User: The target is an MmcQ/YjbR family DNA-binding protein, or possibly one domain of it, and the binder is a nanobody.

Target sequence: MFDHTLNFCRSLPAVNTDQKWDDELRFYVGEKLFCMLALNPPHKISFKCVQAQFHQLISTPGIVPAPHLARYHWVQLKQDDILPENELMQLLQKAYEITVSSLPPVEQEKIQNSKMPV

Starting nanobody: QVQLVESGGGVVQPGRSLRLSCAASGFTFDDYFMGWYRQAPGKQRELVASIRVNGRSTNYADSVKGRFTISRDNSKNTMYLQMNSLKPEDTAVYYCAKSVFGMSADEIDYWGQGTQVTVSS

Computed backbone of the complex, before any changes:
Amino acid sequence: MFDHTLNFCRSLPAVNTDQKWDDELRFYVGEKLFCMLALNPPHKISFKCVQAQFHQLISTPGIVPAPHLARYHWVQLKQDDILPENELMQLLQKAYEITVSSLPPVEQEKIQNSKMPV
Amino acid sequence: QVQLVESGGGVVQPGRSLRLSCAASGFTFDDYFMGWYRQAPGKQRELVASIRVNGRSTNYADSVKGRFTISRDNSKNTMYLQMNSLKPEDTAVYYCAKSVFGMSADEIDYWGQGTQVTVSS
């Protein structure tokens, strides 16, 4: 699941990454963070959700409000295999889309114009 | 308690340099975007520069590119702004800012009290 999550997030249009020490990868679109992926097992995954999805997800065993980020509707999966792959990818796609929609319109247009068939 | 304390401001002639510092305490410095905003008299506060948690990924306002350099020393909980080739239009109060997500003004968790920079002949 770790490699697939990494590859999926990297494949999203205009995504760039930074590494925080030996701890985690951080995924950005523009200058806004939308996903964090722990480098070490159990490979915790943290990402932004729509408010309704946030409340639904935190009722799932192994999913908690992300530390310090609950008020922004971020969740943390305590390990990388809690959700089916396709469900996780849909959630990560949504995290990306929410974050793109918060960018200045000029940046949103640049992302739209840079999209190619994937 | 969160504190961001700016220092290094002053009055200088055009073409000179200043180095600003922001000493941080009361939070895990390494977890946050850090940035410099400035506000000239009668104007809105504007982002000058930002730096990500890794200390390598930076962003600059067009008006300061090539003249200003942001940096951070996570071992000292301190962020810096090296301001070279200062111009009168750089005159402003400079604010240290921190955020989790990014450096839009509405995303800033905490603002410092500011340090005055005045560039005049």
């Amino acid at each position: 699941m770790f490699d697939h999550t990494l590859n999926f997030c990297r494949s999203l249009p205009a995504v760039n990454t930074d590494q925080k020490w030996d701890d985690e990868l951080r995924f950005y679109v523009g200058e806004k963070l939308f996903c964090m992926l722990a480098l070490n097992p159990p490979h915790k995954i943290s990402f932004k959700c729509v408010q309704a999805q946030f409340h639904q997800l935190i009722s799932t065993p192994g999913i908690v409000p992300a530390p310090h980020l609950a008020r922004y509707h971020w969740v943390q999966l305590k390990q990388d295999d809690i959700l089916p792959e396709n469900e996780l990818m849909q959630l990560l796609q949504k995290a990306y889309e929410i974050t793109v929609s918060s960018l200045p319109p000029v940046e949103q247009e640049k992302i739209q114009n840079s999209k190619m068939p994937v | 308690q969160v504190q961001l304390v700016e220092s290094g401001g002053g009055v200088v002639q055009p073409g000179r340099s200043l180095r600003l510092s922001c000493a941080a305490s009361g939070f895990t410095f390494d977890d946050y975007f850090m940035g410099w905003y400035r506000q000239a008299p009668g104007k809105q506060r504007e982002l000058v520069a930002s730096i990500r948690v890794n200390g390598r990924s930076t962003n600059y306002a067009d008006s300061v590119k090539g003249r200003f350099t942001i940096s951070r020393d996570n071992s000292k909980n301190t962020m810096y702004l090296q301001m070279n080739s200062l111009k009168p239009e750089d005159t402003a109060v400079y604010y240290c800012a921190k955020s989790v997500f990014g450096m839009s003004a509405d995303e800033i968790d905490y603002w410092g009290q500011g340090t005055q920079v005045t560039v005049s002949s």

Where is the binding site?

Expert: It spans strands and loops. The target offers charged side chains, including D18, K20, R26, E31 and K32, alongside the more hydrophobic Y28, L69, Y72 and W74. Numbering runs sequentially along each chain, following no antibody scheme. All structures and binding changes here are computed predictions, unconfirmed by measurement. Each design modifies the best so far, called the incumbent.

User: Following R52→S/N54→D, how does the binder compare with the start?

Expert: It is predicted to bind worse. In CDR2, R52 forms salt bridges with target D18 and E31, rests against Y28, and hydrogen-bonds to N16 and the G30 backbone. Binder N54 hydrogen-bonds to target D18. The variant has no reliable pose, but serine probably lacks the reach, and aspartate may repel D18.

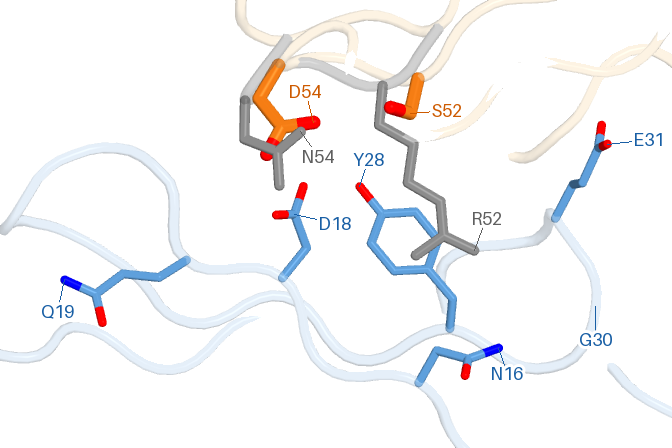
R52→S/N54→D, with old side chains gray, new ones orange, and target residues including N16, D18 and E31 blue. In every panel, a dashed line is a polar contact in that particular model; the text follows the consensus of the predictions, so the two can differ.

User: What would you expect from R52→L/D109→Q?

Expert: Expect weaker binding, likely. Leucine cannot supply the salt bridges of binder R52, while D109 in CDR3 only grazes target R71 and Y72 beforehand. The new contacts are uncertain, and the two effects cannot be separated.

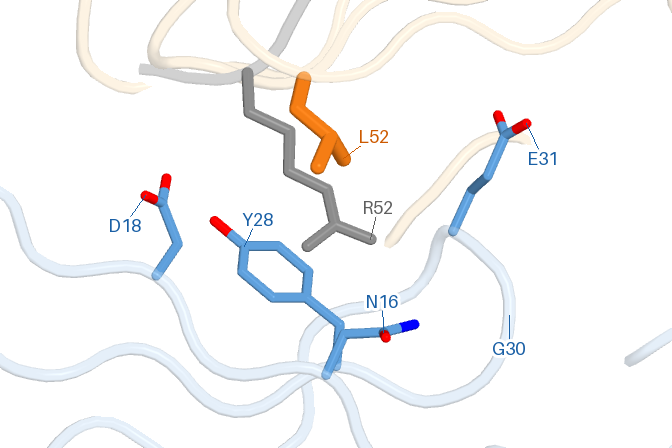
R52→L near target N16, D18, Y28 and E31.

User: Judge F101→M: does binding drop?

Expert: No, predicted binding climbs, making this the incumbent. Both CDR3 residues make a backbone hydrogen bond with target L33 and nestle against L69, Y72 and W74, where flexible methionine may fit better. Elsewhere, binder N59 replaces F33 against target E31, and binder S104 gains a hydrogen bond to target K32.

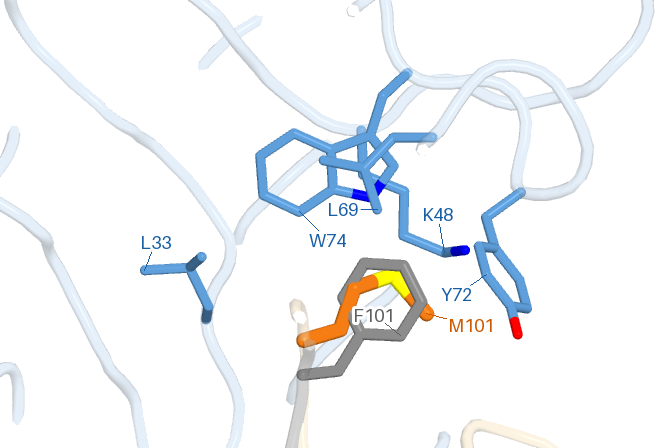
F101→M among target L33, K48, L69, Y72 and W74.

User: Does binding survive D31→T/I108→S intact?

Expert: No, it weakens greatly in the prediction, leaving no dependable pose. D31 in CDR1 pairs with target K20, whereas I108 in CDR3 has no consistent target contact. Losing the charge is a plausible cause, though the isoleucine could also support its own loop.

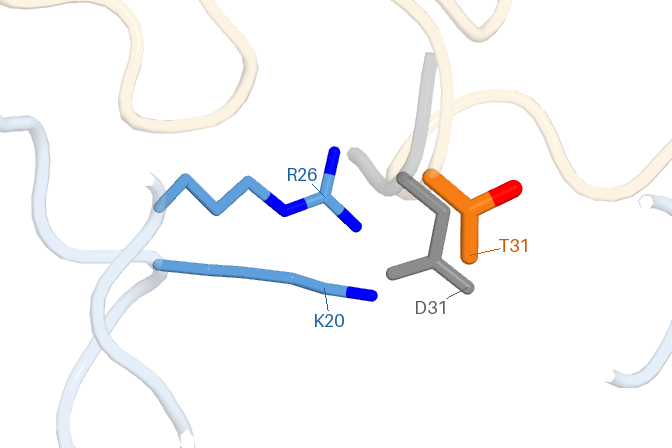
D31→T beside target K20 and R26.

User: Should S104→N be considered a downgrade?

Expert: Yes, a predicted downgrade. This CDR3 serine hydrogen-bonds to target K32, while asparagine merely leans against it. The smaller side chain seems better placed to meet the lysine.

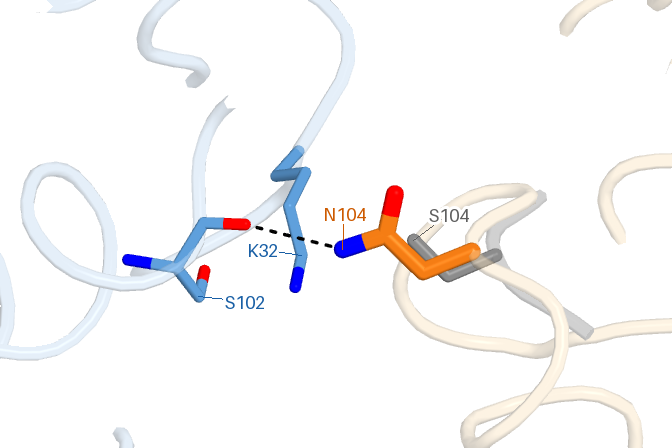
S104→N with target K32 and S102.

User: Following Y32→V/V53→F, how does the binder compare with the incumbent?

Expert: It is predicted to bind far better, and both substitutions are kept alongside M101. In CDR2, F53 covers target D18 as well as the K20 and R26 that valine touches. In CDR1, V32 gives up a faint contact with target H68. Salt bridges appear from binder D30 to target K20 and binder D31 to target R26, and binder F33 regains target E31 from N59. The larger ring may fill the interface better, but neither substitution is tested alone.

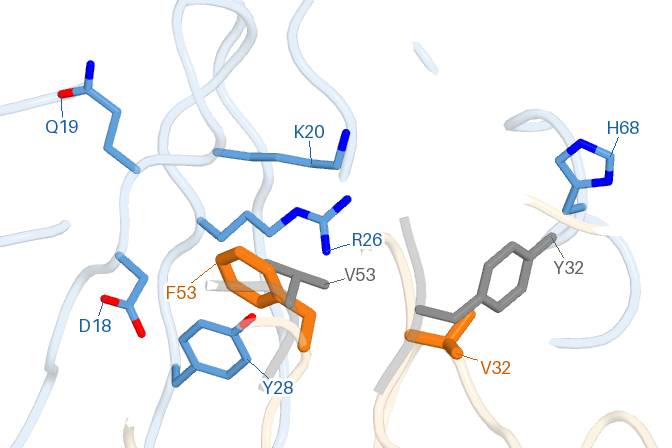
Y32→V/V53→F near target D18, K20, R26 and H68.

User: What would you expect from F53→L?

Expert: Expect much weaker binding. The variant cannot be placed confidently. Leucine is still hydrophobic, so the broad, flat ring probably matters for lying across target D18, K20 and R26.

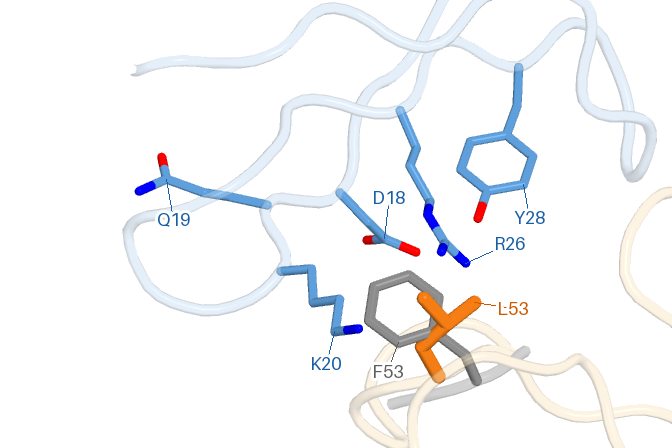
F53→L beside target D18, K20 and R26.

User: Judge R52→S alone: does binding drop?

Expert: Yes, computed binding drops steeply, with no trustworthy pose. This isolates binder R52, whose long, positive side chain links target N16, D18, Y28 and E31. Serine presumably cannot span that patch or complement its acids.

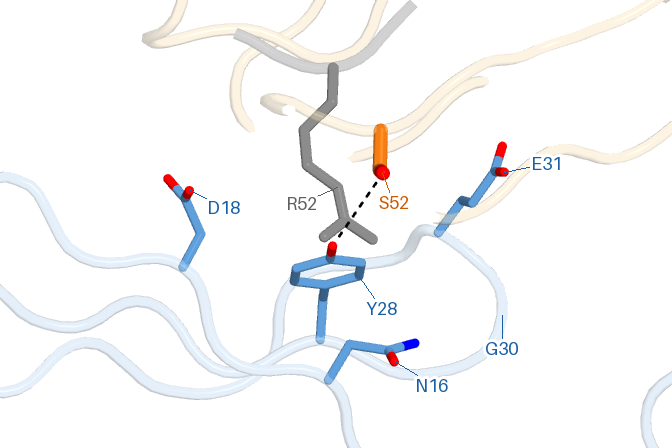
R52→S with target N16, D18, Y28 and E31.

User: Does binding survive D30→W/S57→R intact?

Expert: No, it is predicted to weaken. In CDR1, D30 has a salt bridge with target K20 and a hydrogen bond to W21; tryptophan only rests against W21. In CDR2, R57 turns serine's hydrogen bond with target E31 into a salt bridge and touches N16. The loss at binder position 30 may outweigh that gain.

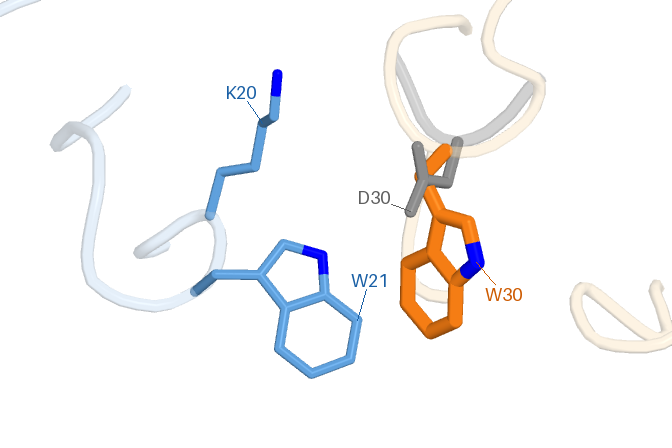
D30→W beside target K20 and W21.

User: Is D31→Q a downgrade from the incumbent?

Expert: Yes, a large predicted downgrade. Binder D31 now bridges target K20 and R26, and its backbone hydrogen-bonds to R26. Glutamine's contacts are unresolved, but this result, like the threonine design, suggests that polarity cannot replace negative charge here.

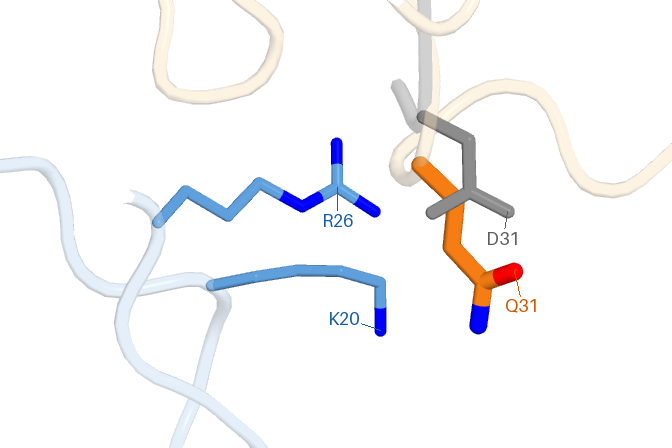
D31→Q near target K20 and R26.

User: Following N54→W, how does binding compare?

Expert: It is modelled as far worse, with no convincing placement. Binder N54 hydrogen-bonds to target D18, and a bulky indole may disrupt that polar junction.

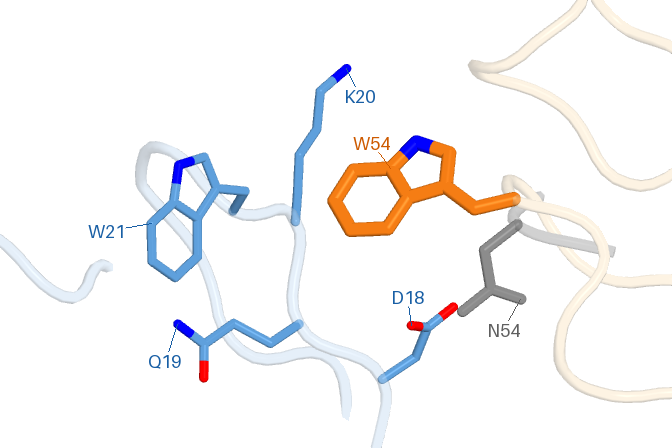
N54→W with target D18, Q19, K20 and W21.

User: What would you expect from F33→N/N54→R?

Expert: Expect far weaker binding. F33 in CDR1 lies against target Y28 and E31, while asparagine hardly reaches Y28. Binder R54 hydrogen-bonds to the target's Q19 backbone instead of D18. Despite some new packing, binder D30, D31 and R52 each lose a salt bridge, suggesting that the disturbance spreads.

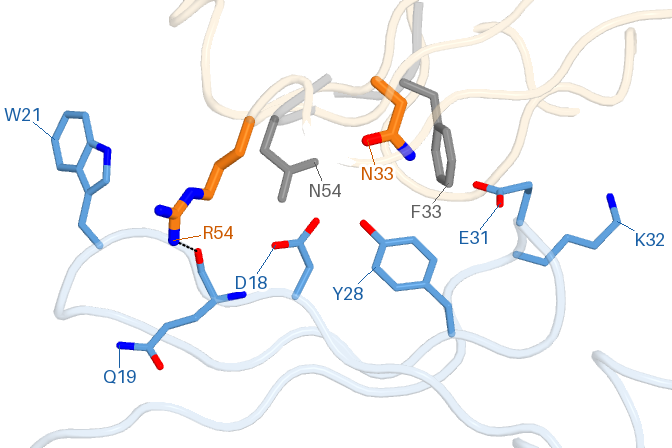
F33→N/N54→R near target D18, Q19, Y28 and E31.

User: Judge R52→K: does binding drop?

Expert: Yes, predicted binding falls sharply, and the pose is uncertain. Lysine keeps the charge, so charge alone seems insufficient. Arginine's flat guanidinium can donate hydrogen bonds in several directions, probably letting it engage target N16, D18 and E31 together.

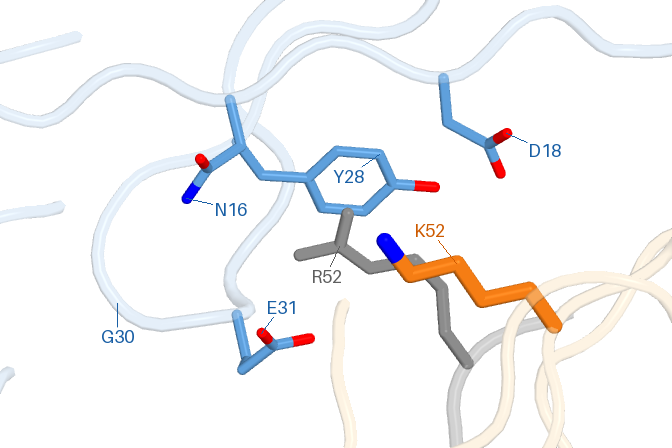
R52→K among target N16, D18, Y28 and E31.

User: Does binding survive F33→K/F53→Y intact?

Expert: No, computed binding weakens severely. Lysine removes the ring facing target Y28, and tyrosine adds a hydroxyl near target D18, K20 and R26. Either could hurt, and there is no reliable structure to distinguish them.

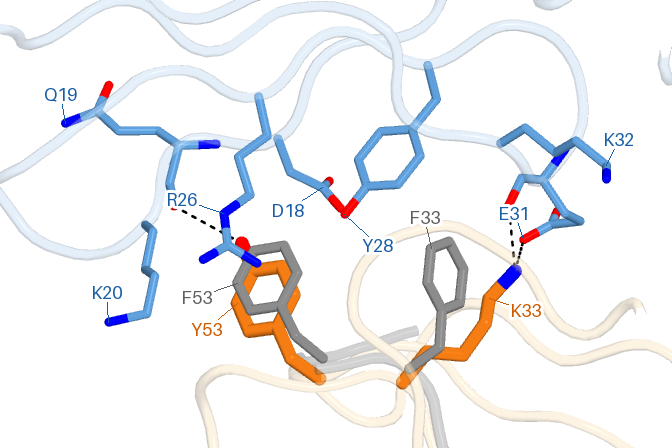
F33→K/F53→Y with target D18, K20, R26, Y28 and E31.

User: Should F33→A/N54→Y count as a downgrade?

Expert: Yes, the prediction is a major downgrade, with no settled pose. Alanine likely leaves a gap beside target Y28 and E31, while tyrosine may crowd target D18. Their individual shares are unknown.

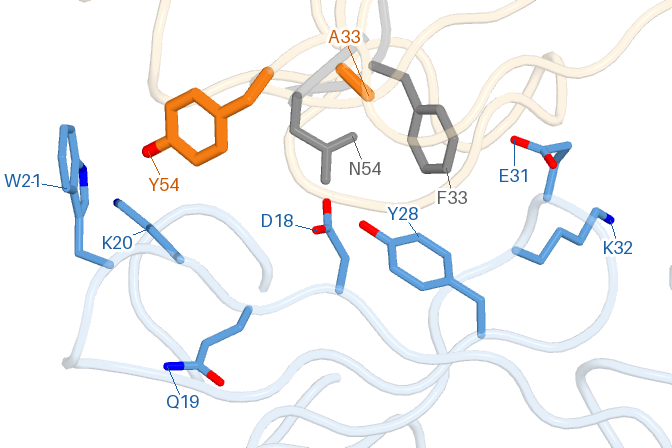
F33→A/N54→Y near target D18, Y28 and E31.

User: Following D30→W/F53→W, how does the binder compare?

Expert: It is predicted to bind far worse. Binder W30 again forfeits the salt bridge with target K20. Binder W53 hydrogen-bonds to target D18 and reaches Q19 and W21, but leaves R26, and binder N54 loses its bond to D18. The new contacts apparently fail to repay those displaced.

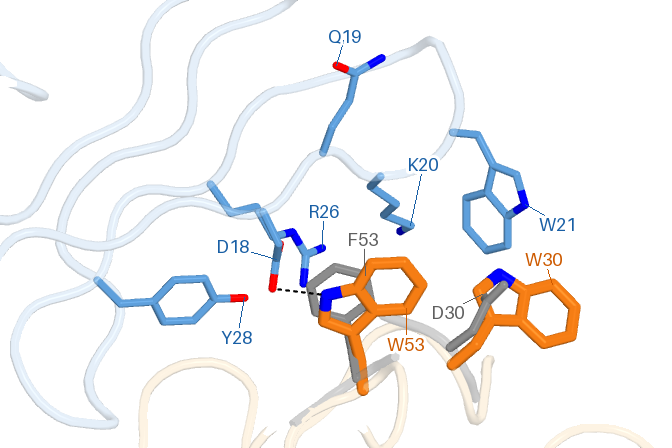
D30→W/F53→W beside target D18, K20, W21 and R26.

User: What would you expect from F33→Y?

Expert: Expect roughly unchanged binding, so the incumbent stays. Tyrosine preserves the packing against target Y28 and E31 and adds hydrogen bonds to E31's side chain and backbone. These may only offset the cost of stripping water from the hydroxyl.

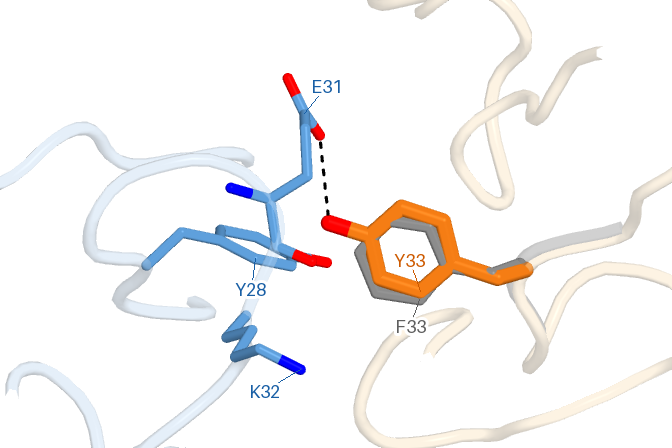
F33→Y with target Y28, E31 and K32.

User: Judge R56→H: does binding drop?

Expert: No, it holds steady in the prediction, and R56 is retained. This CDR2 arginine only brushes target D18, whereas histidine hydrogen-bonds to it. With binder R52 and N54 already engaging D18, another partner may add little.

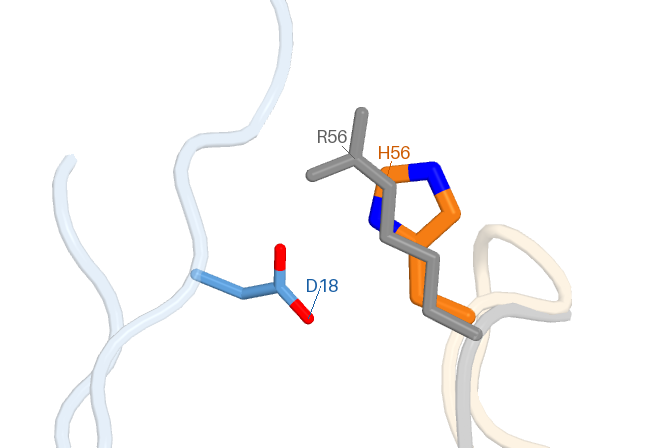
R56→H beside target D18.

User: Does binding survive S57→R/V100→Y intact?

Expert: Yes, and predicted binding improves greatly, so both are kept. Binder R57 again swaps a hydrogen bond to target E31 for a salt bridge and contacts N16. In CDR3, Y100 keeps valine's contact with target L69 and extends to H68. Charge pairing and wider coverage may both help, but neither is isolated.

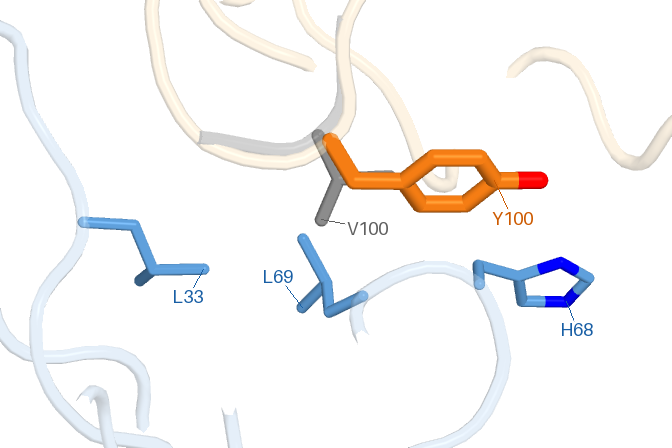
V100→Y near target L33, H68 and L69.

User: Which design is best overall?

Expert: The one carrying Y32→V/V53→F/S57→R/V100→Y/F101→M. It is predicted to bind far better than the start, with a confidently modelled interface.

Final nanobody: QVQLVESGGGVVQPGRSLRLSCAASGFTFDDVFMGWYRQAPGKQRELVASIRFNGRRTNYADSVKGRFTISRDNSKNTMYLQMNSLKPEDTAVYYCAKSYMGMSADEIDYWGQGTQVTVSS

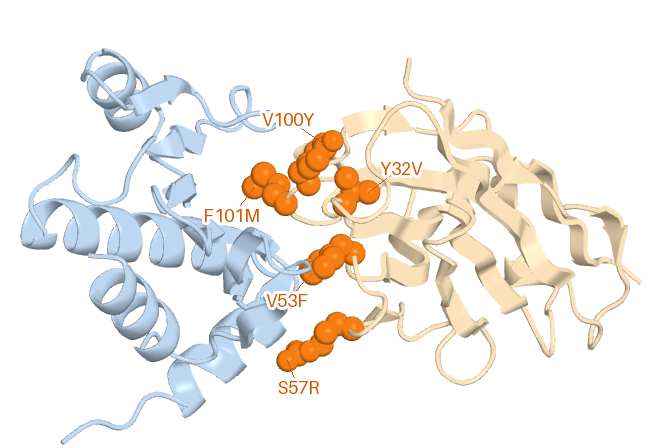
The final complex, with the target pale blue, the binder pale orange, and side chains that differ from the start as orange spheres.

User: What does this target want from a binder?

Expert: The predictions favor matched charges around well-fitted packing. Binder aspartates 30 and 31 suit target K20, with 31 also reaching R26. Binder position 52 needs arginine for target D18 and E31, supported by a compact asparagine at 54. For packing, the binder does best with phenylalanine at 53, phenylalanine or tyrosine at 33, and methionine at 101. Binder R57 and Y100 are favored as a pair, and serine at 104 suits target K32. Binder E107 and D109 add modelled salt bridges to target K32 and R71, though neither is tested alone.

The predictions argue against neutralizing binder 30 or 31, replacing R52 even with lysine, removing the ring at 33 or 53, or putting bulky residues at 54. Designs with larger rings at 53 also fare poorly, though always alongside another substitution. An extra hydrogen bond does not by itself promise stronger predicted binding.